# Reading an antibody interface with a bacterial cofactor biosynthesis protein

The target is a bacterial dinitrogenase iron-molybdenum cofactor biosynthesis domain-containing protein, or possibly one domain of it: MKIFIAGKGKSLNEMVDDRFARCGYFVTYDTEKRDIVSFEENPYKEGTGGVGVKVANYIINNGFEAAIGPEPGPNSANILKEAGIKVYVFHGHIQDAVESFLKENEK

The starting binder is an antibody Fv: VH: EVQLQQSGTVLARPGASVKMSCEASGYTFTRYRMHWLKKRPGQGLEWIGTIDPRYDSISYNQRFKGKAKLTAVTSTSTAYMELSSLTNEDSAVYYCTRSRTENDDDGTMEYWGQGTTLTVSS VL: DIQMTQTTSSLSASLGDRVTISCRASQDIVNSLTWYQQKPDGTVKLLIYYANRLQSGVPSRFSGSGSGTDYSLTISNLEQEDVANYFCQQSLSEDLTFGGGTKLEIK

Structure prediction before any mutation:
């Protein structure tokens, strides 16, 4: 499955961002490959409007089944919930977020 | 309680500059974006620009580039707007507004200052 | 810029009436539409965001509808306190734009 991670930077050593929809990087993790497959700069992070909606739609339209990040704002949260996409709240390094997600979802 | 306290009424002459303030309280200033709006009598609101105080990043409406300059001072939780080269067209009420959400800003404006009236007269 | 049009500039109705205020965008704004109320004393409140979501503390007699380019605010069971200017705003584009407003008066 594909997992979205709201990252602050372009490596596993970087943190999960403290902003969900305005995170620095869209990080794609593939649980079957057990690897991060991309780091993409968030094109919406400096936007004036619609940021929460745009990022939630990005997650839905790109086939992500779950998300990891800080607590999302209400627009992102509501849209993702309606789409059945669970947000796992995590604070810390991206590598640790992946490990925590895998532990919780392998039981 | 969230409050945005704007500076008082300004009377100015054409060609002058004015700097008005928006003092924020009741929330963490750096977690929310601040918008500035212009309201002329008998006309709709115009968006001037938006400042993100955490990163000191600014987005301007193209029509106000060179006219307006947005700044923020995080130690006093105060946003500022400077208007330069004033003309009669700058006579308006100016609002500062805070975004509705911290991190999921959708461009909506939950809290509004009381407005600052600027009158430019010869 | 996305132009927002409220063709009705003023509206007069009786207490208890149901009124509908229209707002049209020059292009699809994907429900990124907000309704505001400005009272005669100048105070402004956010009523509806994301086209149809009621802001906390706003009476349920206010509702929003529409999609694409055409949006509406409906006020049911009009009360004297509803005397105000109502305007819409789009937040899909980077340049936020507003409708010209519809002033509501009670006969």
């Amino acid at each position: 499955m594909k997992i979205f991670i709201a990252g602050k930077g372009k490596s596993l050593n970087e943190m999960v961002d403290d902003r969900f929809a305005r995170c620095g990087y869209f990080v794609t993790y593939d649980t079957e490959k057990r690897d991060i497959v991309s780091f993409e700069e968030n094109p919406y992070k400096e936007g004036t409007g619609g940021v929460g909606v745009k990022v939630a739609n990005y997650i839905i339209n790109n086939g992500f089944e779950a998300a990891i990040g800080p607590e999302p704002g209400p627009n992102s949260a509501n849209i993702l919930k309606e789409a059945g996409i669970k947000v796992y709240v995590f604070h810390g390094h991206i590598q640790d977020a992946v490990e925590s997600f895998l532990k919780e979802n392998e039981k | 309680e969230v409050q945005l306290q704007q500076s008082g009424t300004v009377l100015a002459r054409p060609g002058a500059s004015v700097k008005m303030s928006c003092e924020a309280s009741g929330y963490t200033f750096t977690r929310y974006r601040m918008h500035w709006l212009k309201k002329r009598p008998g006309q709709g609101l115009e968006w001037i620009g938006t400042i993100d105080p955490r990163y000191d990043s600014i987005s301007y409406n193209q029509r106000f580039k060179g006219k307006a300059k947005l700044t923020a001072v995080t130690s006093t939780s105060t946003a500022y707007m400077e208007l330069s080269s004033l003309t009669n067209e700058d006579s308006a009420v100016y609002y500062c507004t805070r975004s509705r959400t911290e991190n999921d800003d959708d461009g909506t404006m939950e809290y509004w200052g009381q407005g600052t009236t600027l009158t430019v007269s010869s | 810029d996305i132009q927002m049009t409220q063709t009705t500039s003023s509206l007069s109705a009786s207490l208890g009436d149901r009124v509908t205020i229209s707002c049209r965008a020059s292009q699809d704004i994907v429900n990124s539409l907000t309704w505001y109320q400005q009272k005669p004393d100048g105070t402004v409140k956010l009523l509806i965001y994301y086209a149809n979501r009621l802001q906390s503390g706003v009476p349920s007699r206010f509702s929003g509808s529409g999609s694409g380019t055409d949006y509406s605010l409906t006020i049911s069971n009009l009360e004297q306190e509803d005397v105000a200017n109502y305007f819409c705003q789009q937040s899909l584009s980077e340049d936020l734009t507003f409708g010209g407003g519809t002033k509501l008066e009670i006969k």

The site includes a charged target loop carrying D18, R19 and R22, a glycine-rich stretch from G47 to G52, and a helix beginning at P74 and N75. The heavy chain faces the charged loop and shares the other two regions with the light chain. Numbering runs sequentially along each chain.

All structures and outcomes here are computed rather than measured. Each round modifies the current lead, the best design up to that point.

## The CDR-H3 loop

Round 1. Heavy-chain D104 rests against target G52 and G73 and hydrogen-bonds to S76. What does D104->S do?

Result: The variant is inferior by the score and is set aside. It cannot be placed reliably on the target, so its contacts are unknown. Serine may lack the reach or charge this position needs.

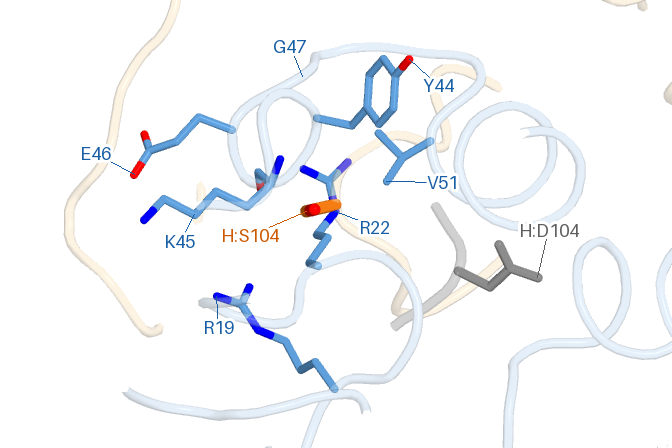
Heavy-chain D104->S is overlaid on the earlier pose near target R19, R22 and V51, with the old side chain gray, the new one orange and target residues blue. These views use one predicted model apiece and draw its polar contacts as dashes; a bond that most other predictions lack is treated as absent in the text.

Round 2. Heavy-chain G107 just grazes target T48, G49 and G50. How does adding a methyl group with G107->A fare?

Result: It is predicted to boost binding greatly, and the variant becomes the current lead. A107 only brushes T48, but heavy-chain R31 gains a backbone hydrogen bond to target R19, while heavy-chain R54 gains packing on R19 and a salt bridge to target D17. Heavy-chain Y55 and D106 lose some packing. Alanine restricts the backbone more than glycine, so it may help by steadying a useful loop shape.

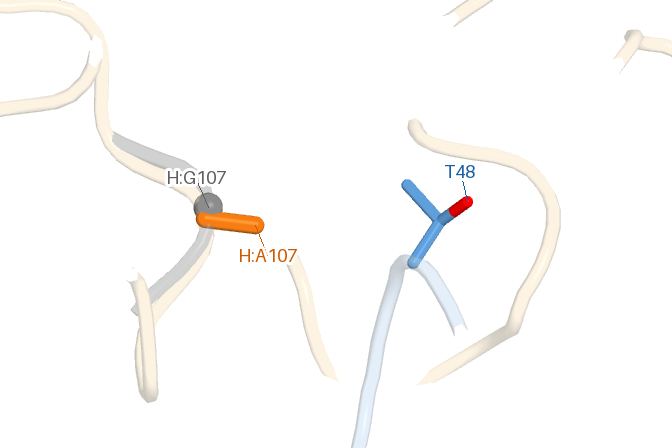
Heavy-chain G107->A appears beside target T48, with the old binder overlaid on the new pose.

Round 3. Heavy-chain N103 lies against target R19. Its backbone hydrogen-bonds to target R22, and its side chain to the R22 backbone. What follows from N103->Y?

Result: The variant is far inferior by the score and is dropped. Tyrosine still meets R19, but both bonds to R22 disappear, as do the heavy-chain R31 bond to R19 and the heavy-chain R54 bridge to target D17. The ring probably cannot fit where the compact amide does.

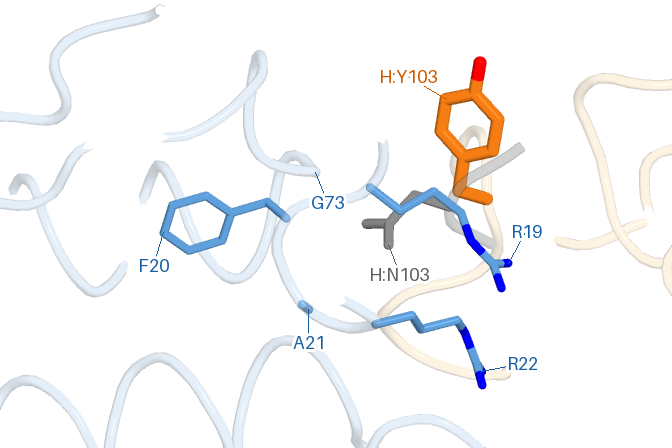
Heavy-chain N103->Y is shown with target R19 through R22.

Round 4. At that same contact with target R19 and R22, what about the smaller heavy-chain substitution N103->V?

Result: Valine is predicted to diminish binding, so asparagine stays. V103 packs against both arginines and keeps its backbone bond to R22, but its side chain cannot hydrogen-bond. Together, the two variants suggest that both size and the polar amide matter here.

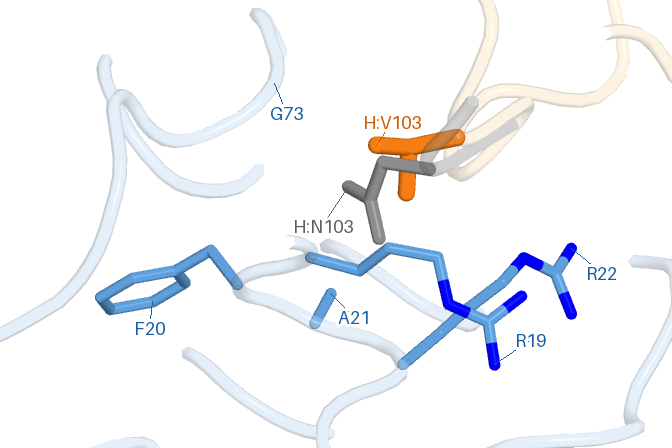
Target R19 through R22 are drawn around heavy-chain N103->V.

Round 5. Heavy-chain R100 skims target P74, and heavy-chain D106 packs against it. How do R100->H and D106->T perform together?

Result: The pair is inferior by the score and is not kept. T106 still meets P74, while H100 has no lasting contact. Heavy-chain D105 trades its bond to target G73 for bonds to N75 and S76. Heavy-chain N103 loses its bond to the target R22 backbone, and light-chain Y50 its bond to target N78. This rearrangement may be the cost, though neither substitution can be singled out.

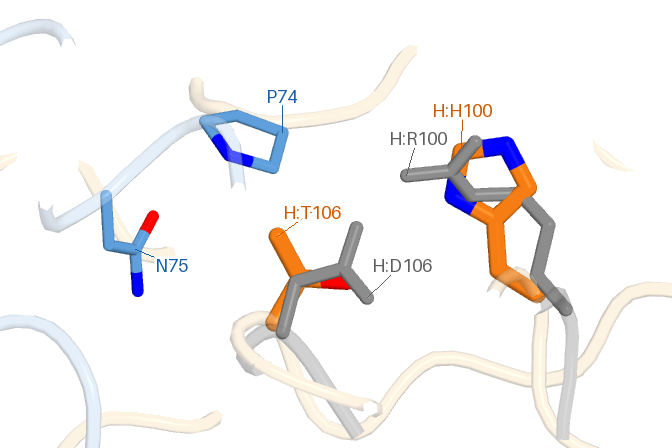
Heavy-chain R100->H and D106->T are shown with target P74 and N75.

## Heavy-chain contacts with target R19 and R22

Round 6. Heavy-chain D52, in CDR-H2, forms a salt bridge with target R19. What happens when D52->E lengthens the acid by one carbon?

Result: The substitution is predicted to diminish binding sharply, and D52 remains. The bridge survives, but heavy-chain R31 loses its bond to R19, and heavy-chain R54 loses its packing there and its bridge to target D17. The longer acid likely keeps its partner at the expense of its neighbours.

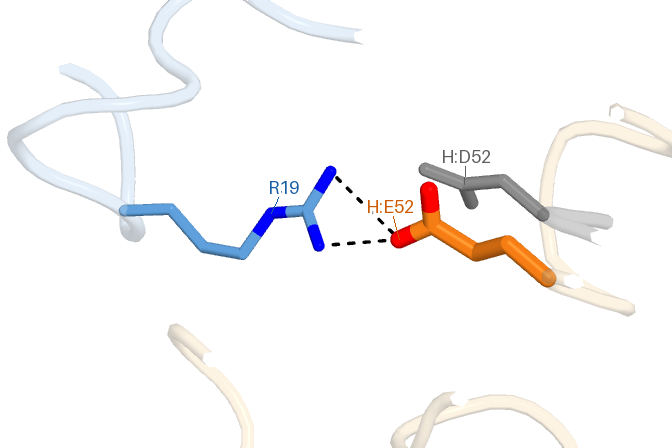
Heavy-chain D52->E is shown beside target R19.

Round 7. Heavy-chain N103 contacts target R19 and R22, and heavy-chain D104 now bonds to R22 through its backbone. What do N103->R and D104->A do?

Result: Far inferior by the score, the pair is discarded. No dependable bound arrangement emerges. Adding a positive charge and removing a negative one beside two target arginines plausibly causes repulsion, but the two effects cannot be separated.

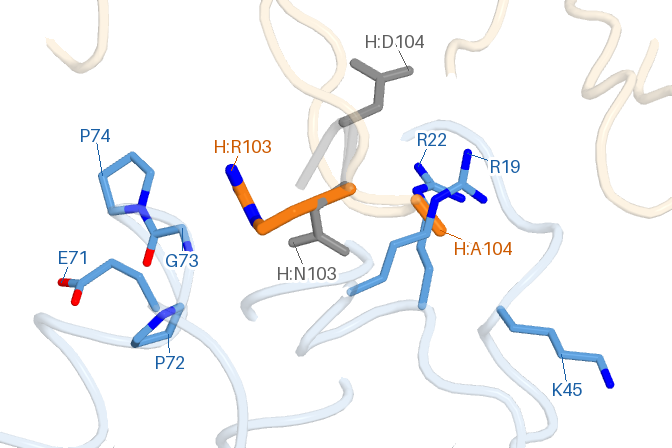
Heavy-chain N103->R and D104->A are overlaid on the earlier pose near target R19, R22 and G73.

## The light-chain surface and CDR-H1

Round 8. Light-chain R53, in CDR-L2, lightly touches target P74 and N78. Light-chain E94, in CDR-L3, bonds to the target T48 backbone and forms a salt bridge with K54. What comes of R53->Y with E94->D?

Result: Together they are predicted to diminish binding greatly, and neither is kept. Y53 packs against and hydrogen-bonds to N78, and D94 retains both partners, so the local contacts do not explain the drop. Heavy-chain R31 and R54 lose their respective links to target R19 and D17, which may reflect a shift of the whole antibody.

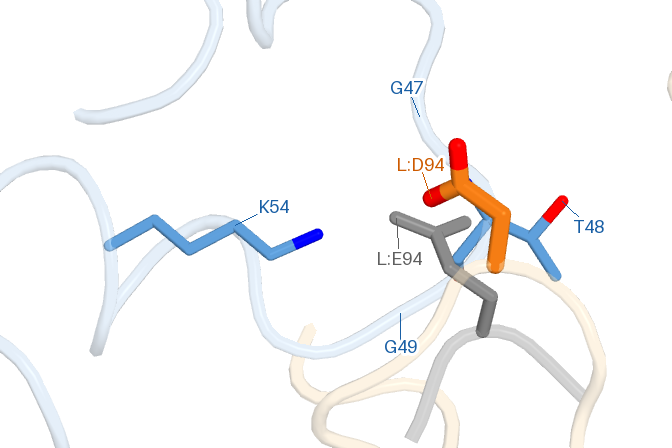
Light-chain E94->D is shown with target G47, T48, G49 and K54.

Round 9. Light-chain Y50, in CDR-L2, lies across target P74, N75 and N78 and hydrogen-bonds to N78. What is the effect of removing its hydroxyl with Y50->F?

Result: By the score, phenylalanine is far inferior, so tyrosine stays. The ring still meets N75 and N78, but the hydrogen bond and P74 packing go, along with the heavy-chain links lost in round 8. The hydroxyl probably helps position the ring on this helix.

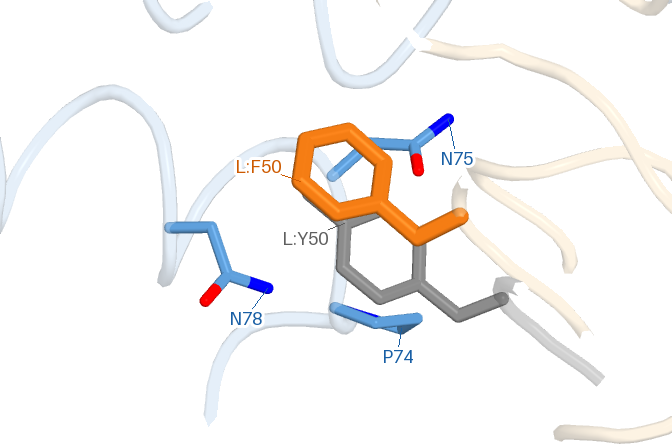
Light-chain Y50->F appears against target P74, N75 and N78.

Round 10. Light-chain S32, in CDR-L1, hydrogen-bonds to target N75, while light-chain framework residue Y49 has no consistent target contact. How does S32->G with Y49->Q turn out?

Result: The pair is predicted to diminish binding heavily and is left behind. Its placement is too uncertain to read contacts from. Glycine removes a hydrogen-bonding hydroxyl, and glutamine may support neighbouring Y50 less well, so either could contribute.

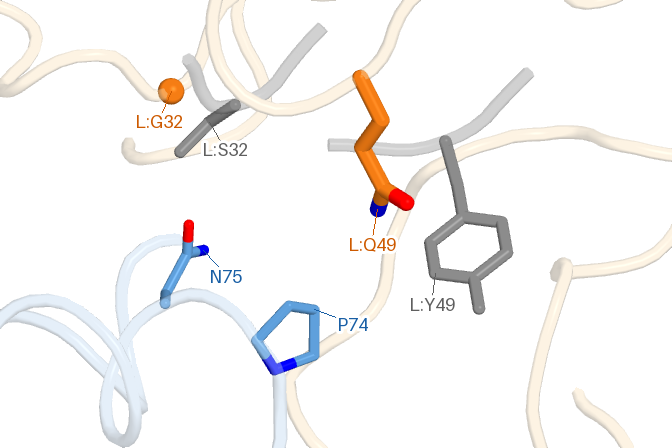
Light-chain S32->G and Y49->Q are shown near target P74 and N75.

Round 11. Heavy-chain R31, in CDR-H1, bonds through its backbone to target R19. Light-chain S91, in CDR-L3, pairs backbone to backbone with target G50. What do heavy-chain R31->Y and light-chain S91->R bring?

Result: This variant is far inferior by the score, and the current lead stands. The model settles on no trustworthy pose. Arginine may be too bulky where two backbones approach so closely, although the tyrosine could also be responsible.

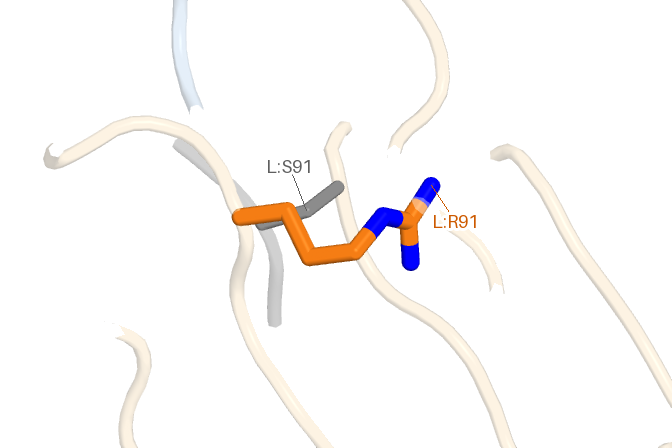
Light-chain S91->R is shown, with no target residue near enough to draw.

## Heavy-chain charges around target D18

Round 12. In CDR-H3, heavy-chain E102 sits near the similarly charged target D18 and bonds through its backbone to R19. Heavy-chain E110 makes no regular target contact. What happens with E102->K and E110->A?

Result: The pair is predicted to boost binding and joins the current lead. K102 keeps the backbone bond and forms a salt bridge with D18, while A110 stays out of contact. Heavy-chain Y55 and N103 gain bonds to the backbones of target G24 and F20, respectively. Turning repulsion into attraction is a plausible reason, but neither substitution is tested alone.

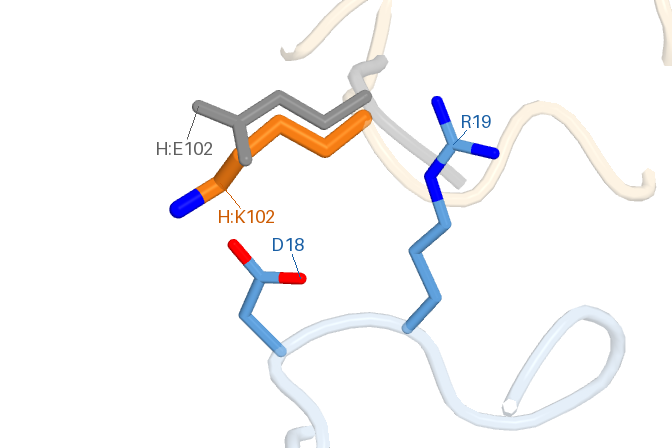
Heavy-chain E102->K is shown with target D18 and R19.

Round 13. Heavy-chain R31 still bonds through its backbone to target R19, and heavy-chain T101, in CDR-H3, has no stable target contact. How do R31->D and T101->D fare?

Result: The variant is superior by the score, and both substitutions carry forward. D31 keeps the backbone bond but brings a negative charge near target D18, and D101 finds no steady partner. The contacts do not explain this gain.

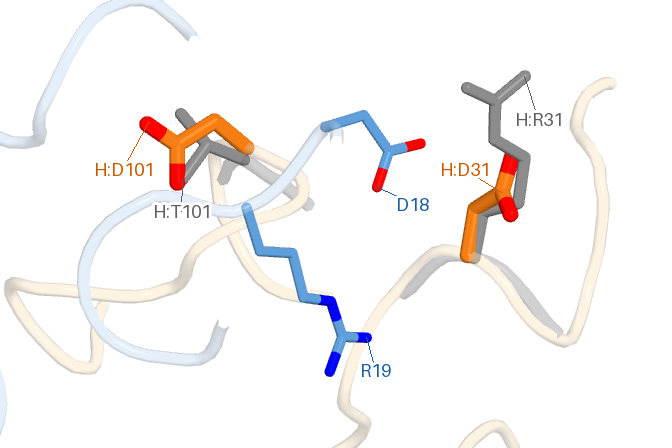
Heavy-chain R31->D and T101->D appear with target D18 and R19.

## CDR-L3, CDR-H2 and CDR-L1

Round 14. Light-chain L96, in CDR-L3, rests against target T48. What does L96->T do?

Result: Threonine is predicted to diminish binding, so leucine is retained. T96 has no persistent target contact, which suggests that the shorter, more polar side chain cannot replace leucine's packing.

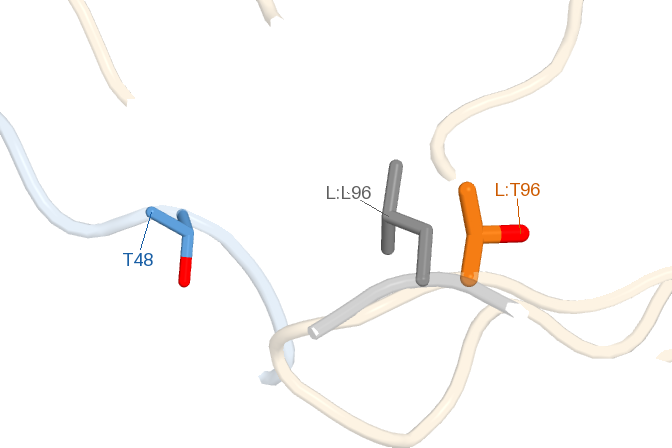
Light-chain L96->T is shown beside target T48.

Round 15. Heavy-chain R54 forms salt bridges with target D17 and D18 and packs against R19, close to the positive charges of R19 and K8. Light-chain V30 grazes target N75. What follows from heavy-chain R54->W with light-chain V30->T?

Result: The variant is about level by the score, and the current lead is unchanged. W54 keeps the R19 packing but gives up both the bridges and the repulsions. T30 brushes target V53 and N75, and heavy-chain D105 gains contacts with target P74, N75 and S76. The gains and losses may roughly cancel.

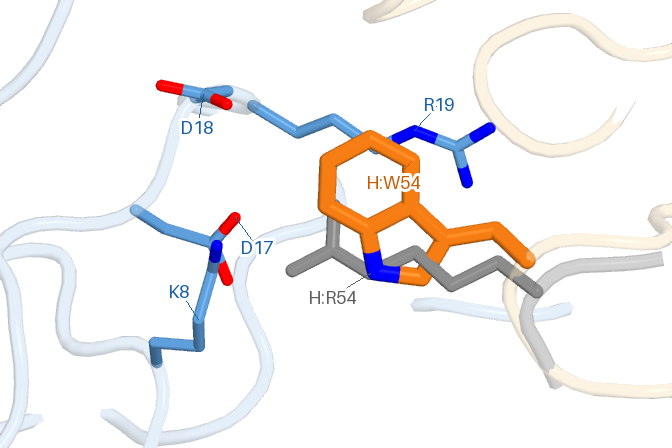
Heavy-chain R54->W is shown among target K8, D17, D18 and R19.

## The whole interface

The best design carries heavy-chain R31->D, T101->D, E102->K, G107->A and E110->A. It is far superior to the start by the score, and its interface is modelled with confidence.

Its sequence is: VH: EVQLQQSGTVLARPGASVKMSCEASGYTFTDYRMHWLKKRPGQGLEWIGTIDPRYDSISYNQRFKGKAKLTAVTSTSTAYMELSSLTNEDSAVYYCTRSRDKNDDDATMAYWGQGTTLTVSS VL: DIQMTQTTSSLSASLGDRVTISCRASQDIVNSLTWYQQKPDGTVKLLIYYANRLQSGVPSRFSGSGSGTDYSLTISNLEQEDVANYFCQQSLSEDLTFGGGTKLEIK

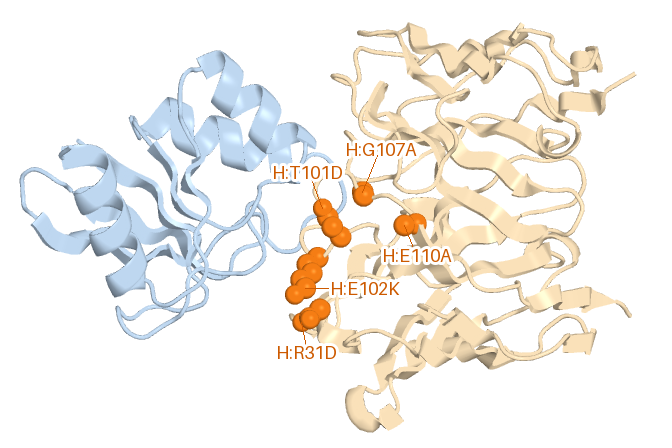
The final complex shows the target in pale blue and the binder in pale orange, with side chains that differ from the start as orange spheres.

At the target's charged loop, the predictions favor a short acid at heavy-chain 52 for R19 and a compact amide at heavy-chain 103 for the backbone of F20 through R22. They also favor lysine at heavy-chain 102 opposite D18, tested only alongside A110, and the aspartate pair at heavy-chain 31 and 101, for reasons that remain unclear. Alanine is strongly preferred to glycine at heavy-chain 107, probably for loop shape.

Along the target's glycine-rich stretch, the favored design packs light-chain L96 against T48 and keeps a small residue at light-chain 91 beside G50. On the target helix, it places a hydroxyl-bearing ring, light-chain Y50, against P74, N75 and N78, with light-chain S32 bonding to N75.

The predictions argue against lengthening heavy-chain D52, replacing the amide of heavy-chain N103, removing the acid of heavy-chain D104, and trimming light-chain Y50 or L96. They favor matching reach and hydrogen bonding as closely as charge, since even a conservative substitution can be costly on this surface.